A minibinder for Ribonuclease HIII of Enterococcus faecalis

The binder covers a largely polar surface of helices and loops on the RNase H type-2 domain of Enterococcus faecalis Ribonuclease HIII, where asparagines and lysines lie among nonpolar side chains. None of these binders has been made or assayed, and both structures and outcomes are computed.

The target sequence is WSVIGSDEVGNGSYFGPVTVCAAYVDKSMISKLKSLGVRDSKELTDPQIIQLSHVIKELIPYKLLIVEPKKYNEIQPNYNAVHMKVALHNQAIYLLLQELAPTKPEGILIDQFTPENNYRKYVRNEKNQVTEKLFFVTKGEQYHVAVAAASIISRAAFLEELDKESAELGFSVPSGAGSKSDQVAARILKKGGLDLLANYAKLHFANTQKAQKLL

The starting binder is GIAEILAEQRSIIARLVKLIDENEKGDDPNYQEKFDKLTDDFDDLVNQLIEAGAGKAKELEKALFKLSTAYAPDFKKLLEAVAKALDAVEAAQ

Here is the predicted structure of the unmutated complex.
């Protein structure tokens, strides 16, 4: 099947962006992508993710959306985490469909992150809504290589943006939302306050308050 | 039915209380994902209450939205507001 697959990365990480990718895999490309090692991104190392993302981007159409922390913090009061992901999936798929026209995918698969009714509730707020049938699948990377491709591209973009944050700050910025994130956030707060931290982290996370208590 | 939805929502509130309390005292690298999952599951149940015509379900939805977009200092206070809004839905049945 020729499929658009869509997946997101970074919504659960204090530092770094939220990334969403929609990727189109024509049925003639499926075997080639599998032979290159495109598979469940959880089975790949960070260097493999970055390398494979570059290869995939040369072979298939895709749309990648990156919401950096500064923009995230501006929209977050009006978009809870799930609503933001719905908006990004819808936009990435919408833009990819426009690029593919008049070619139509035989299926559009989203790696499920919310109940379908919540997806439909939130997508109603979007100016440009995908009208084609959407399929919400669990473990979508194992279901179709298009979702795995989207996952790899999204994760590579997340890792690259974290590296950019680390380079700008001059020290390593962790992924996730654990105590290492609290410690790094406290370091940033000492350097430049909430204004500086807002460029690198999702401020509404509990990590912000925990970091403030470390000062 | 409505009663079953309300029971599940109370279970989710209890799990949110525990999650928030544990995160204040410990380190859970998956805290935000768990918080978002629980509030999203609660929201799906709110949609079911609205579809069933349960009174005061829209007020519950608004309370949940405030919790789901809150900063950490306000989590407990806003979760209590969600619990009170749920009590109001139950009383309206």
């Amino acid at each position: 099947w020729s499929v658009i697959g869509s997946d997101e990365v970074g919504n659960g990480s204090y530092f770094g962006p939220v990334t969403v990718c929609a990727a189109y895999v024509d049925k003639s490309m499926i075997s080639k992508l599998k032979s290159l090692g495109v598979r469940d991104s959880k089975e790949l190392t960070d260097p493999q993710i970055i390398q494979l993302s570059h290869v995939i981007k040369e072979l298939i159409p895709y749309k990648l959306l990156i919401v950096e922390p500064k923009k995230y913090n501006e929209i977050q009061p009006n978009y809870n985490a799930v609503h933001m992901k719905v908006a990004l999936h819808n936009q990435a798929i919408y833009l990819l469909l426009q690029e593919l026209a008049p070619t139509k995918p035989e299926g559009i698969l989203i790696d499920q992150f919310t109940p379908e009714n919540n997806y439909r509730k939130y997508v109603r707020n979007e100016k440009n809504q995908v009208t084609e049938k959407l399929f919400f699948v669990t473990k979508g990377e194992q279901y179709h290589v298009a979702v795995a491709a989207a996952s790899i591209i999204s994760r590579a973009a997340f890792l690259e943006e974290l590296d950019k944050e680390s380079a700008e700050l001059g020290f390593s910025v962790p992924s996730g939302a654990g105590s290492k994130s609290d410690q790094v956030a406290a370091r940033i707060l000492k350097k430049g306050g909430l204004d500086l931290l807002a460029n690198y982290a999702k401020l509404h996370f509990a990590n912000t308050q925990k970091a403030q208590k470390l000062l | 039915g409505i009663a079953e939805i309300l029971a599940e929502q109370r279970s989710i509130i209890a799990r949110l209380v525990k999650l928030i309390d544990e995160n204040e005292k410990g380190d859970d690298p998956n805290y935000q994902e768990k918080f978002d999952k629980l509030t999203d599951d609660f929201d799906d149940l709110v949609n079911q209450l609205i579809e069933a015509g349960a009174g005061k379900a829209k007020e519950l939805e608004k309370a949940l939205f405030k919790l789901s977009t809150a900063y950490a200092p306000d989590f407990k206070k806003l979760l209590e507001a969600v619990a009170k809004a749920l009590d109001a839905v139950e009383a309206a049945q």

Of the binder's four helices, the second lies against target Val82 and the stretch from Thr114 to Tyr122, and the third meets target Gln76 to Asn80. The start of the fourth touches target Ala206 and Gln209, while the loop after the first reaches target Ser179 and Lys210. Each trial alters the running best, initially the starting binder, and every swap names a binder residue.

Trial 1 is Arg15Lys/Pro29Glu/Gln32Glu/Pro73Gly. Binder Arg15 has no lasting contact, Pro29 grazes target Ala177 and Gly178, Gln32 rests on target Phe205, and Pro73 on target Gln209. The variant scores far below the start, and its position on the target is uncertain. Removing two prolines may loosen the backbone, but no single swap can be blamed.

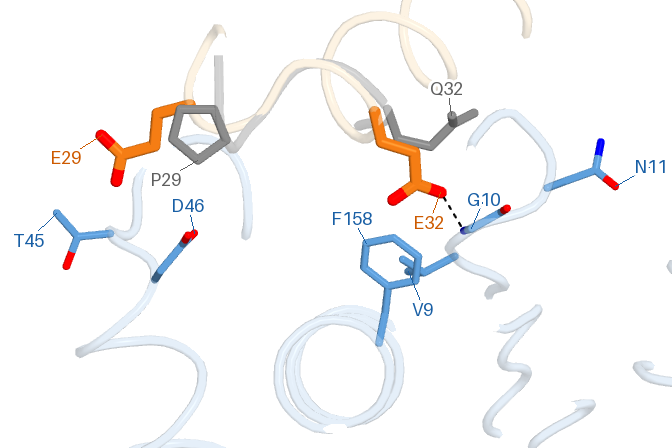
Gln32Glu and Pro29Glu near target Asn11, Asp46 and Phe158, with the old binder laid onto the new pose, old side chains gray, new ones orange and target residues blue. The close-ups each come from a single predicted structure, whose polar contacts are dashed; the description keeps to bonds found in a majority of the models.

Trial 2 is Asp43Thr/Tyr71Leu/Phe75His. Binder Asp43 forms a salt bridge with target Lys121 and a hydrogen bond with target Tyr122. Binder Tyr71 leans on target Leu203 and His204, and Phe75 brushes that histidine. Computed binding goes up slightly, making this the running best. Thr43 gives up both polar bonds, Leu71 keeps only target His204, and His75 has no steady partner. Elsewhere some hydrogen bonds disappear, but binder Asp27 gains a salt bridge to target Lys210, and binder Ala72 a backbone hydrogen bond to target His204. These gains may narrowly outweigh the losses.

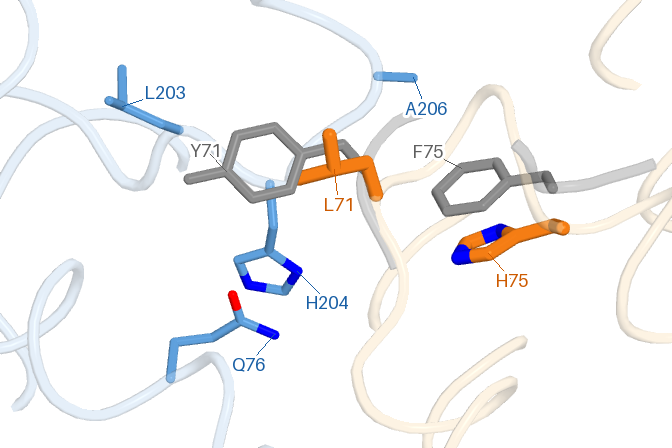
Tyr71Leu and Phe75His with target Gln76, Leu203, His204 and Ala206.

Trial 3 is Asp40Leu/Asp44Val/Asn47Asp/Pro73Tyr. Binder Asp40 sits against target Val82 and hydrogen-bonds to target Thr114 and Asn118. Asp44 touches target Pro115, Asn47 bonds to target Asn118 and Lys121, and Pro73 meets target Gln209. The set is predicted to destabilize the complex greatly, and no reliable pose emerges. One plausible cause is that a leucine side chain cannot accept the hydrogen bonds that Asp40 does.

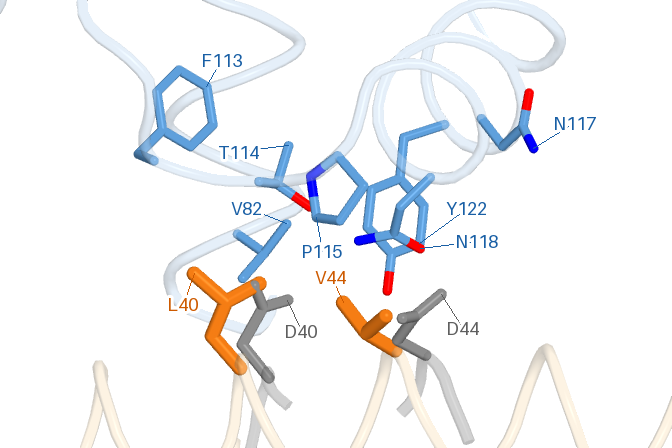
Asp40Leu and Asp44Val with target Val82, Thr114, Pro115 and Asn118.

Trial 4, Asn23Tyr/Asp40Gln/Thr43Gln, changes the same bonded aspartate and two lightly engaged residues, Asn23 near target Ala206 and Lys210, and Thr43 near target Asn118 and Tyr122. It is far inferior by the score. Tyr23 settles against its two neighbors, while Gln43 stays peripheral. Gln40 keeps target Val82 but makes no hydrogen bonds, and binder Ser68 and Ala72 lose theirs. The longer, neutral glutamine probably fits the aspartate's site poorly.

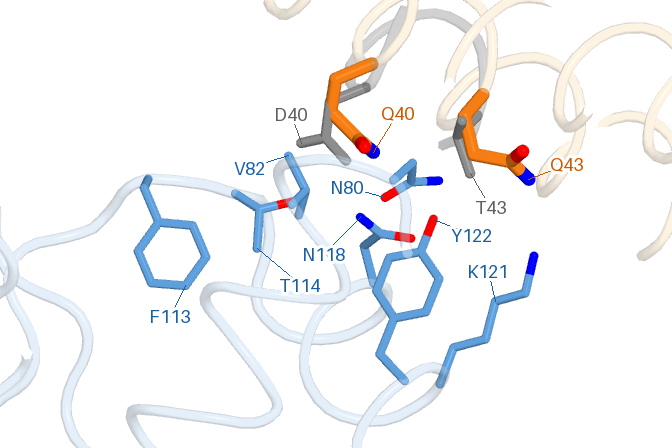
Asp40Gln and Thr43Gln with target Val82, Thr114, Asn118, Lys121 and Tyr122.

Trial 5 is Asn23Val/Glu33Asp/Asp40Thr/Leu71Asn. Besides Asn23 and Asp40, it replaces Glu33, which touches target Gly12, and Leu71, which touches target His204. Computed binding goes down sharply. Asn71 preserves its contact, but Val23 and Asp33 only skim the surface. Thr40 retains target Val82 without the hydrogen bonds, and binder Ser68 lets go of target Asn80, losses that may account for the fall.

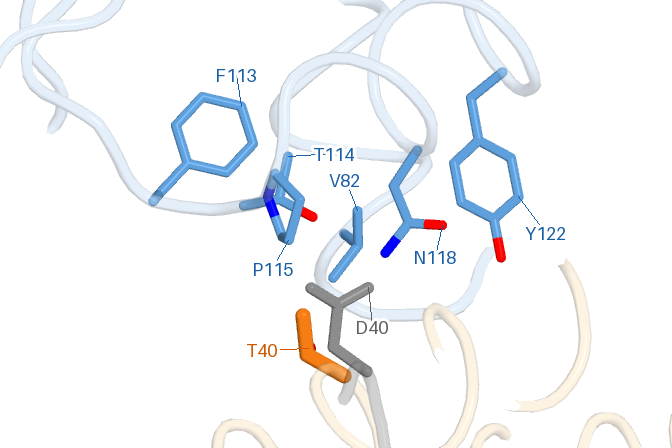
Asp40Thr with target Val82, Thr114 and Asn118.

Trial 6 is Pro29Glu/Gln32Glu/Pro73Gly. Binder Gln32 now lies against target His204 and Phe205, and the prolines sit as in trial 1. This variant scores far below the running best and cannot be placed with confidence. The three swaps thus do harm without Arg15Lys, perhaps through added flexibility or negative charge.

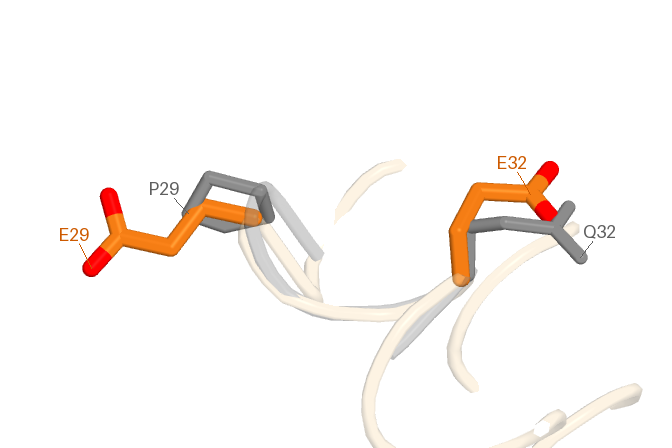
Gln32Glu and Pro29Glu, with the old binder laid onto the new pose and no target residue near enough to draw.

Trial 7 is Thr43Asp/Ser68Asp/Leu71Asp. Binder Thr43 grazes target Asn118 and Tyr122, Ser68 hydrogen-bonds to target Asn80, and Leu71 rests on target His204. The swaps are predicted to destabilize the complex severely, leaving no dependable pose. Stripping water from a carboxylate is costly, and positions 68 and 71 may offer too little in return.

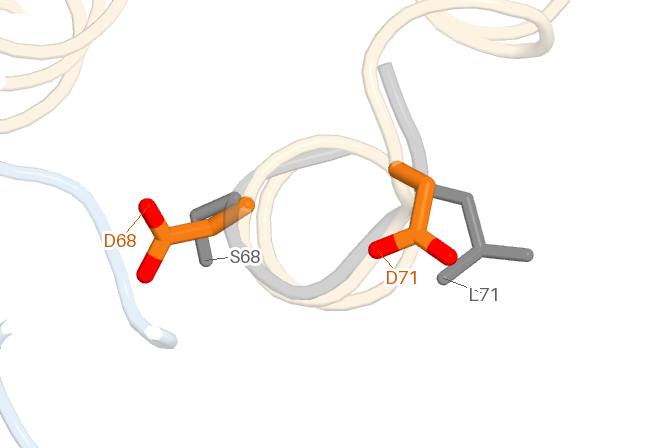
Ser68Asp and Leu71Asp, with the old binder overlaid on the new pose and no target residue within drawing range.

Trial 8 is Asp40Ser/Val46Thr/Phe65His. Binder Asp40 holds target Thr114 and Asn118, Val46 has no steady contact, and Phe65 covers target Asn78. By the score the result is far inferior, and its contacts are uncertain. Serine may be too short to replace the aspartate's bonds, and histidine may pack less well than phenylalanine.

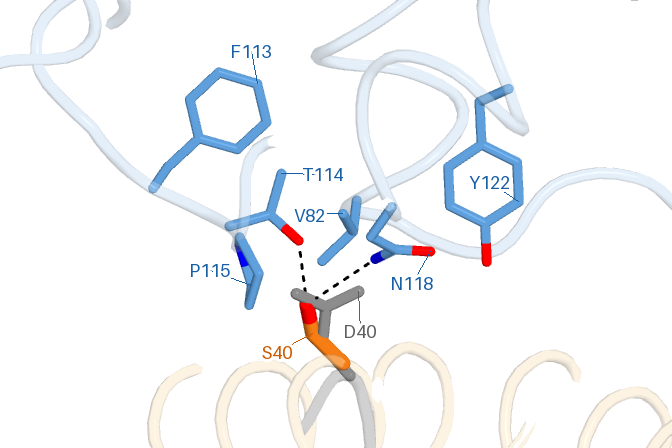
Asp40Ser with target Val82, Thr114 and Asn118.

Trial 9 is Thr43Asp/Asn47Leu/Ser68Gln. Binder Thr43 hardly reaches the target, whereas Asn47 bonds to target Asn118 and Lys121, and Ser68 to target Asn80. The combination is predicted to stabilize the complex and becomes the running best. Asp43 recovers the salt bridge to target Lys121 and the hydrogen bond to target Tyr122, Leu47 lies against target Asn117, and Gln68 maintains the serine's bond. The restored charge pair is a likely contributor, which suggests that the trouble in trial 7 lies with the other two aspartates.

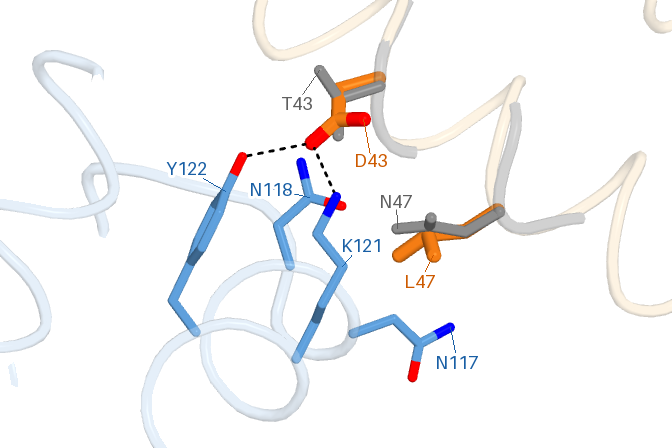
Asn47Leu and Thr43Asp with target Asn117, Asn118, Lys121 and Tyr122.

Trial 10 is Val17Thr/Asn23Val/Glu33Asp/Asp44Ser. Binder Val17 has no lasting contact, Asn23 now hydrogen-bonds to target Lys210, Glu33 touches target Gly12, and Asp44 target Pro115. Computed binding is essentially unchanged, and the swaps are not kept. Ser44 adds hydrogen bonds to target Asn117 and Asn118, possibly offset by the looser contacts of Val23 and Asp33.

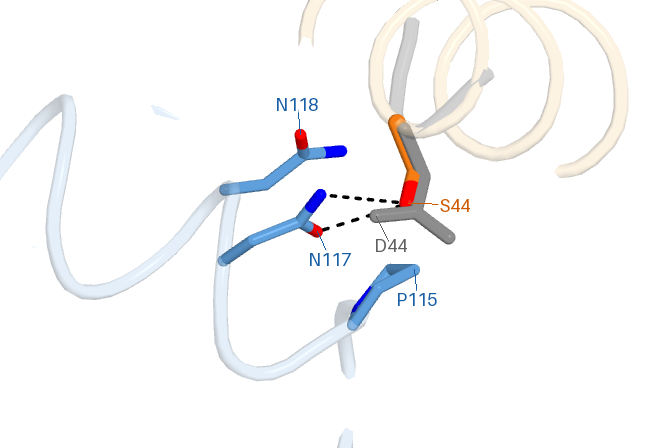
Asp44Ser with target Pro115, Asn117 and Asn118.

Trial 11 is Asn30Asp/Tyr31His/Asp44Ser. Of the old residues only Asp44, on target Pro115, has a steady contact. The variant scores about level with the running best, which stays. Ser44 makes the same new bonds, but binder Asp27 loses its salt bridge to target Lys210, and the effects may cancel.

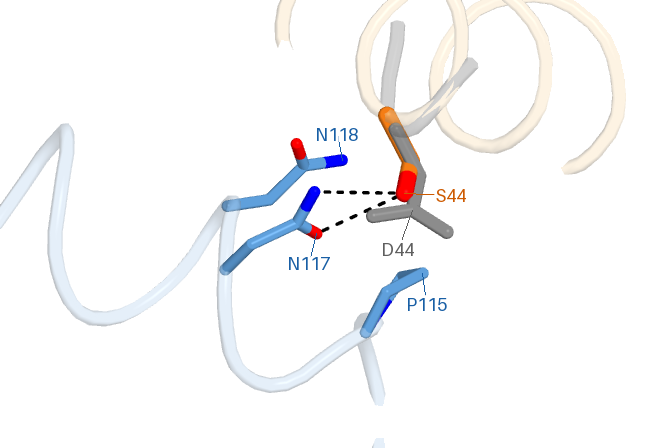
Asp44Ser beside target Pro115, Asn117 and Asn118.

Trial 12 is Glu8Arg/Tyr31His/Asp44Ser/Leu71Asn. Binder Glu8 and Tyr31 lack steady contacts, while Asp44 touches target Pro115 and Leu71 target His204. This variant scores above the running best and replaces it. Arg8 and His31 remain unengaged, and Asn71 keeps target His204. Ser44 again bonds to both target asparagines, while binder Asp27 retains its salt bridge and its loop gains hydrogen bonds to target Ser179 and Lys210. Holding both regions at once may explain the gain, although no swap is isolated.

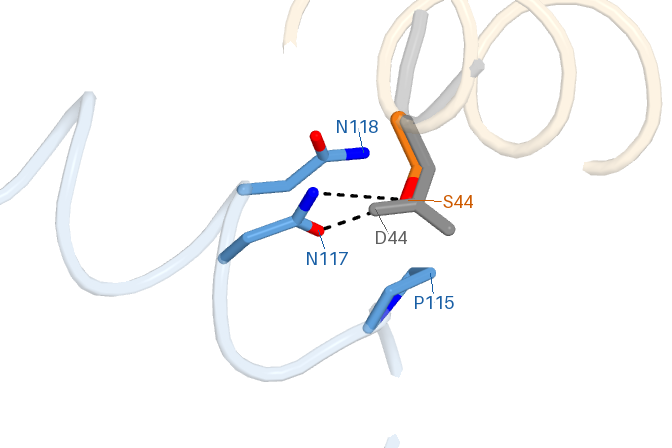
Asp44Ser near target Pro115, Asn117 and Asn118.

Trial 13 is Asn23Glu/Ser44His/Thr69Tyr/Pro73Thr. Binder Asn23 bonds to target Lys210, and Ser44 to target Asn117 and Asn118. Thr69 fits against target Gln76, Pro77 and Asn80, and Pro73 against target Gln209. Computed binding goes down steeply. Tyr69 reaches target Asn78 and Tyr79 and hydrogen-bonds to target His83, but His44 lacks the serine's bonds, and binder Glu61 loses its salt bridge to target Lys121. The bulkier rings may disturb the fit around them.

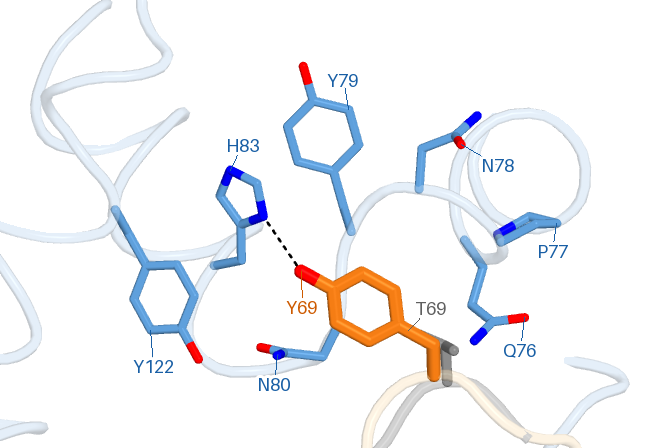
Thr69Tyr with target Gln76, Asn78, Tyr79, Asn80 and His83.

Trial 14 is Glu33Asp/Asp40Thr/Glu51Asp. Binder Glu33 touches target Gly12, Asp40 bonds to target Thr114 and Asn118, and Glu51 has no steady partner. The variant is inferior by the score. Thr40 lies against target Val82 and Thr114 and keeps the backbone bond with target Asn118, but the other hydrogen bonds vanish. That loss is the likeliest cause, since Glu33Asp also appears in the neutral trial 10.

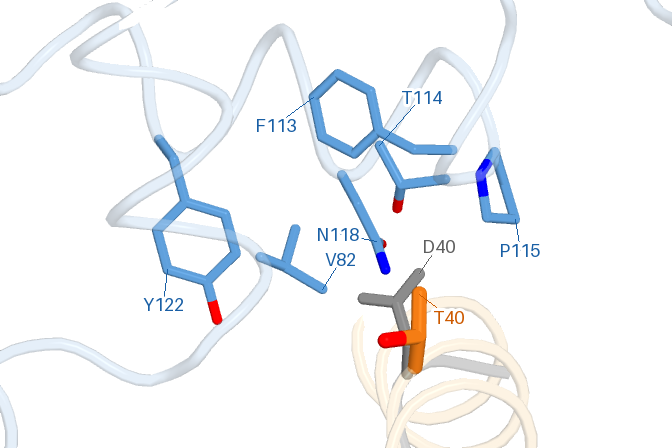
Asp40Thr beside target Val82, Thr114 and Asn118.

The overall best is the design from trial 12, which scores far above the start and has a confidently predicted interface. It carries Glu8Arg/Tyr31His/Asp44Ser/Asn47Leu/Ser68Gln/Tyr71Asn/Phe75His.

Its sequence is GIAEILARQRSIIARLVKLIDENEKGDDPNHQEKFDKLTDDFDSLVLQLIEAGAGKAKELEKALFKLQTANAPDHKKLLEAVAKALDAVEAAQ

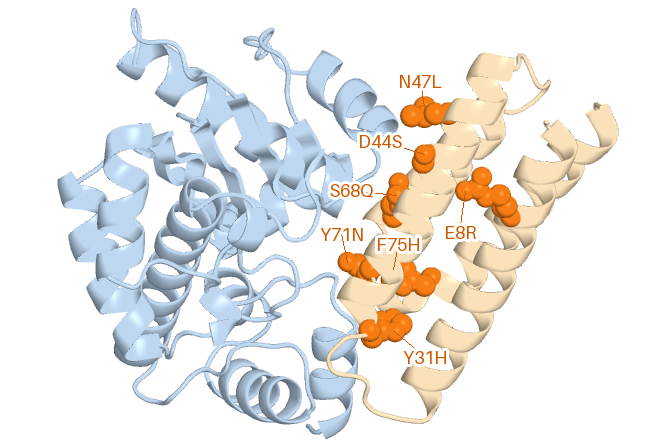
The whole final complex, with the target pale blue, the binder pale orange and side chains that differ from the start as orange spheres.

The predictions favor a binder that supplies well-placed polar partners from its second helix. Aspartate suits position 40, facing target Thr114 and Asn118, and every variant replacing it scores lower, though always alongside other swaps. The best design pairs binder Asp43 and Glu61 with target Lys121, puts a small hydroxyl at 44 for target Asn117, and accommodates leucine at 47. On the third helix, serine or glutamine at 68 bonds to target Asn80, with binder Phe65 and Thr69 packing nearby. Binder Asp27 engages target Lys210, and several neutral side chains at 71 can meet target His204. The predictions disfavor sets that remove binder Pro73, put acids at 29 and 32 or at 68 and 71, or bring bulky rings to 44 and 69.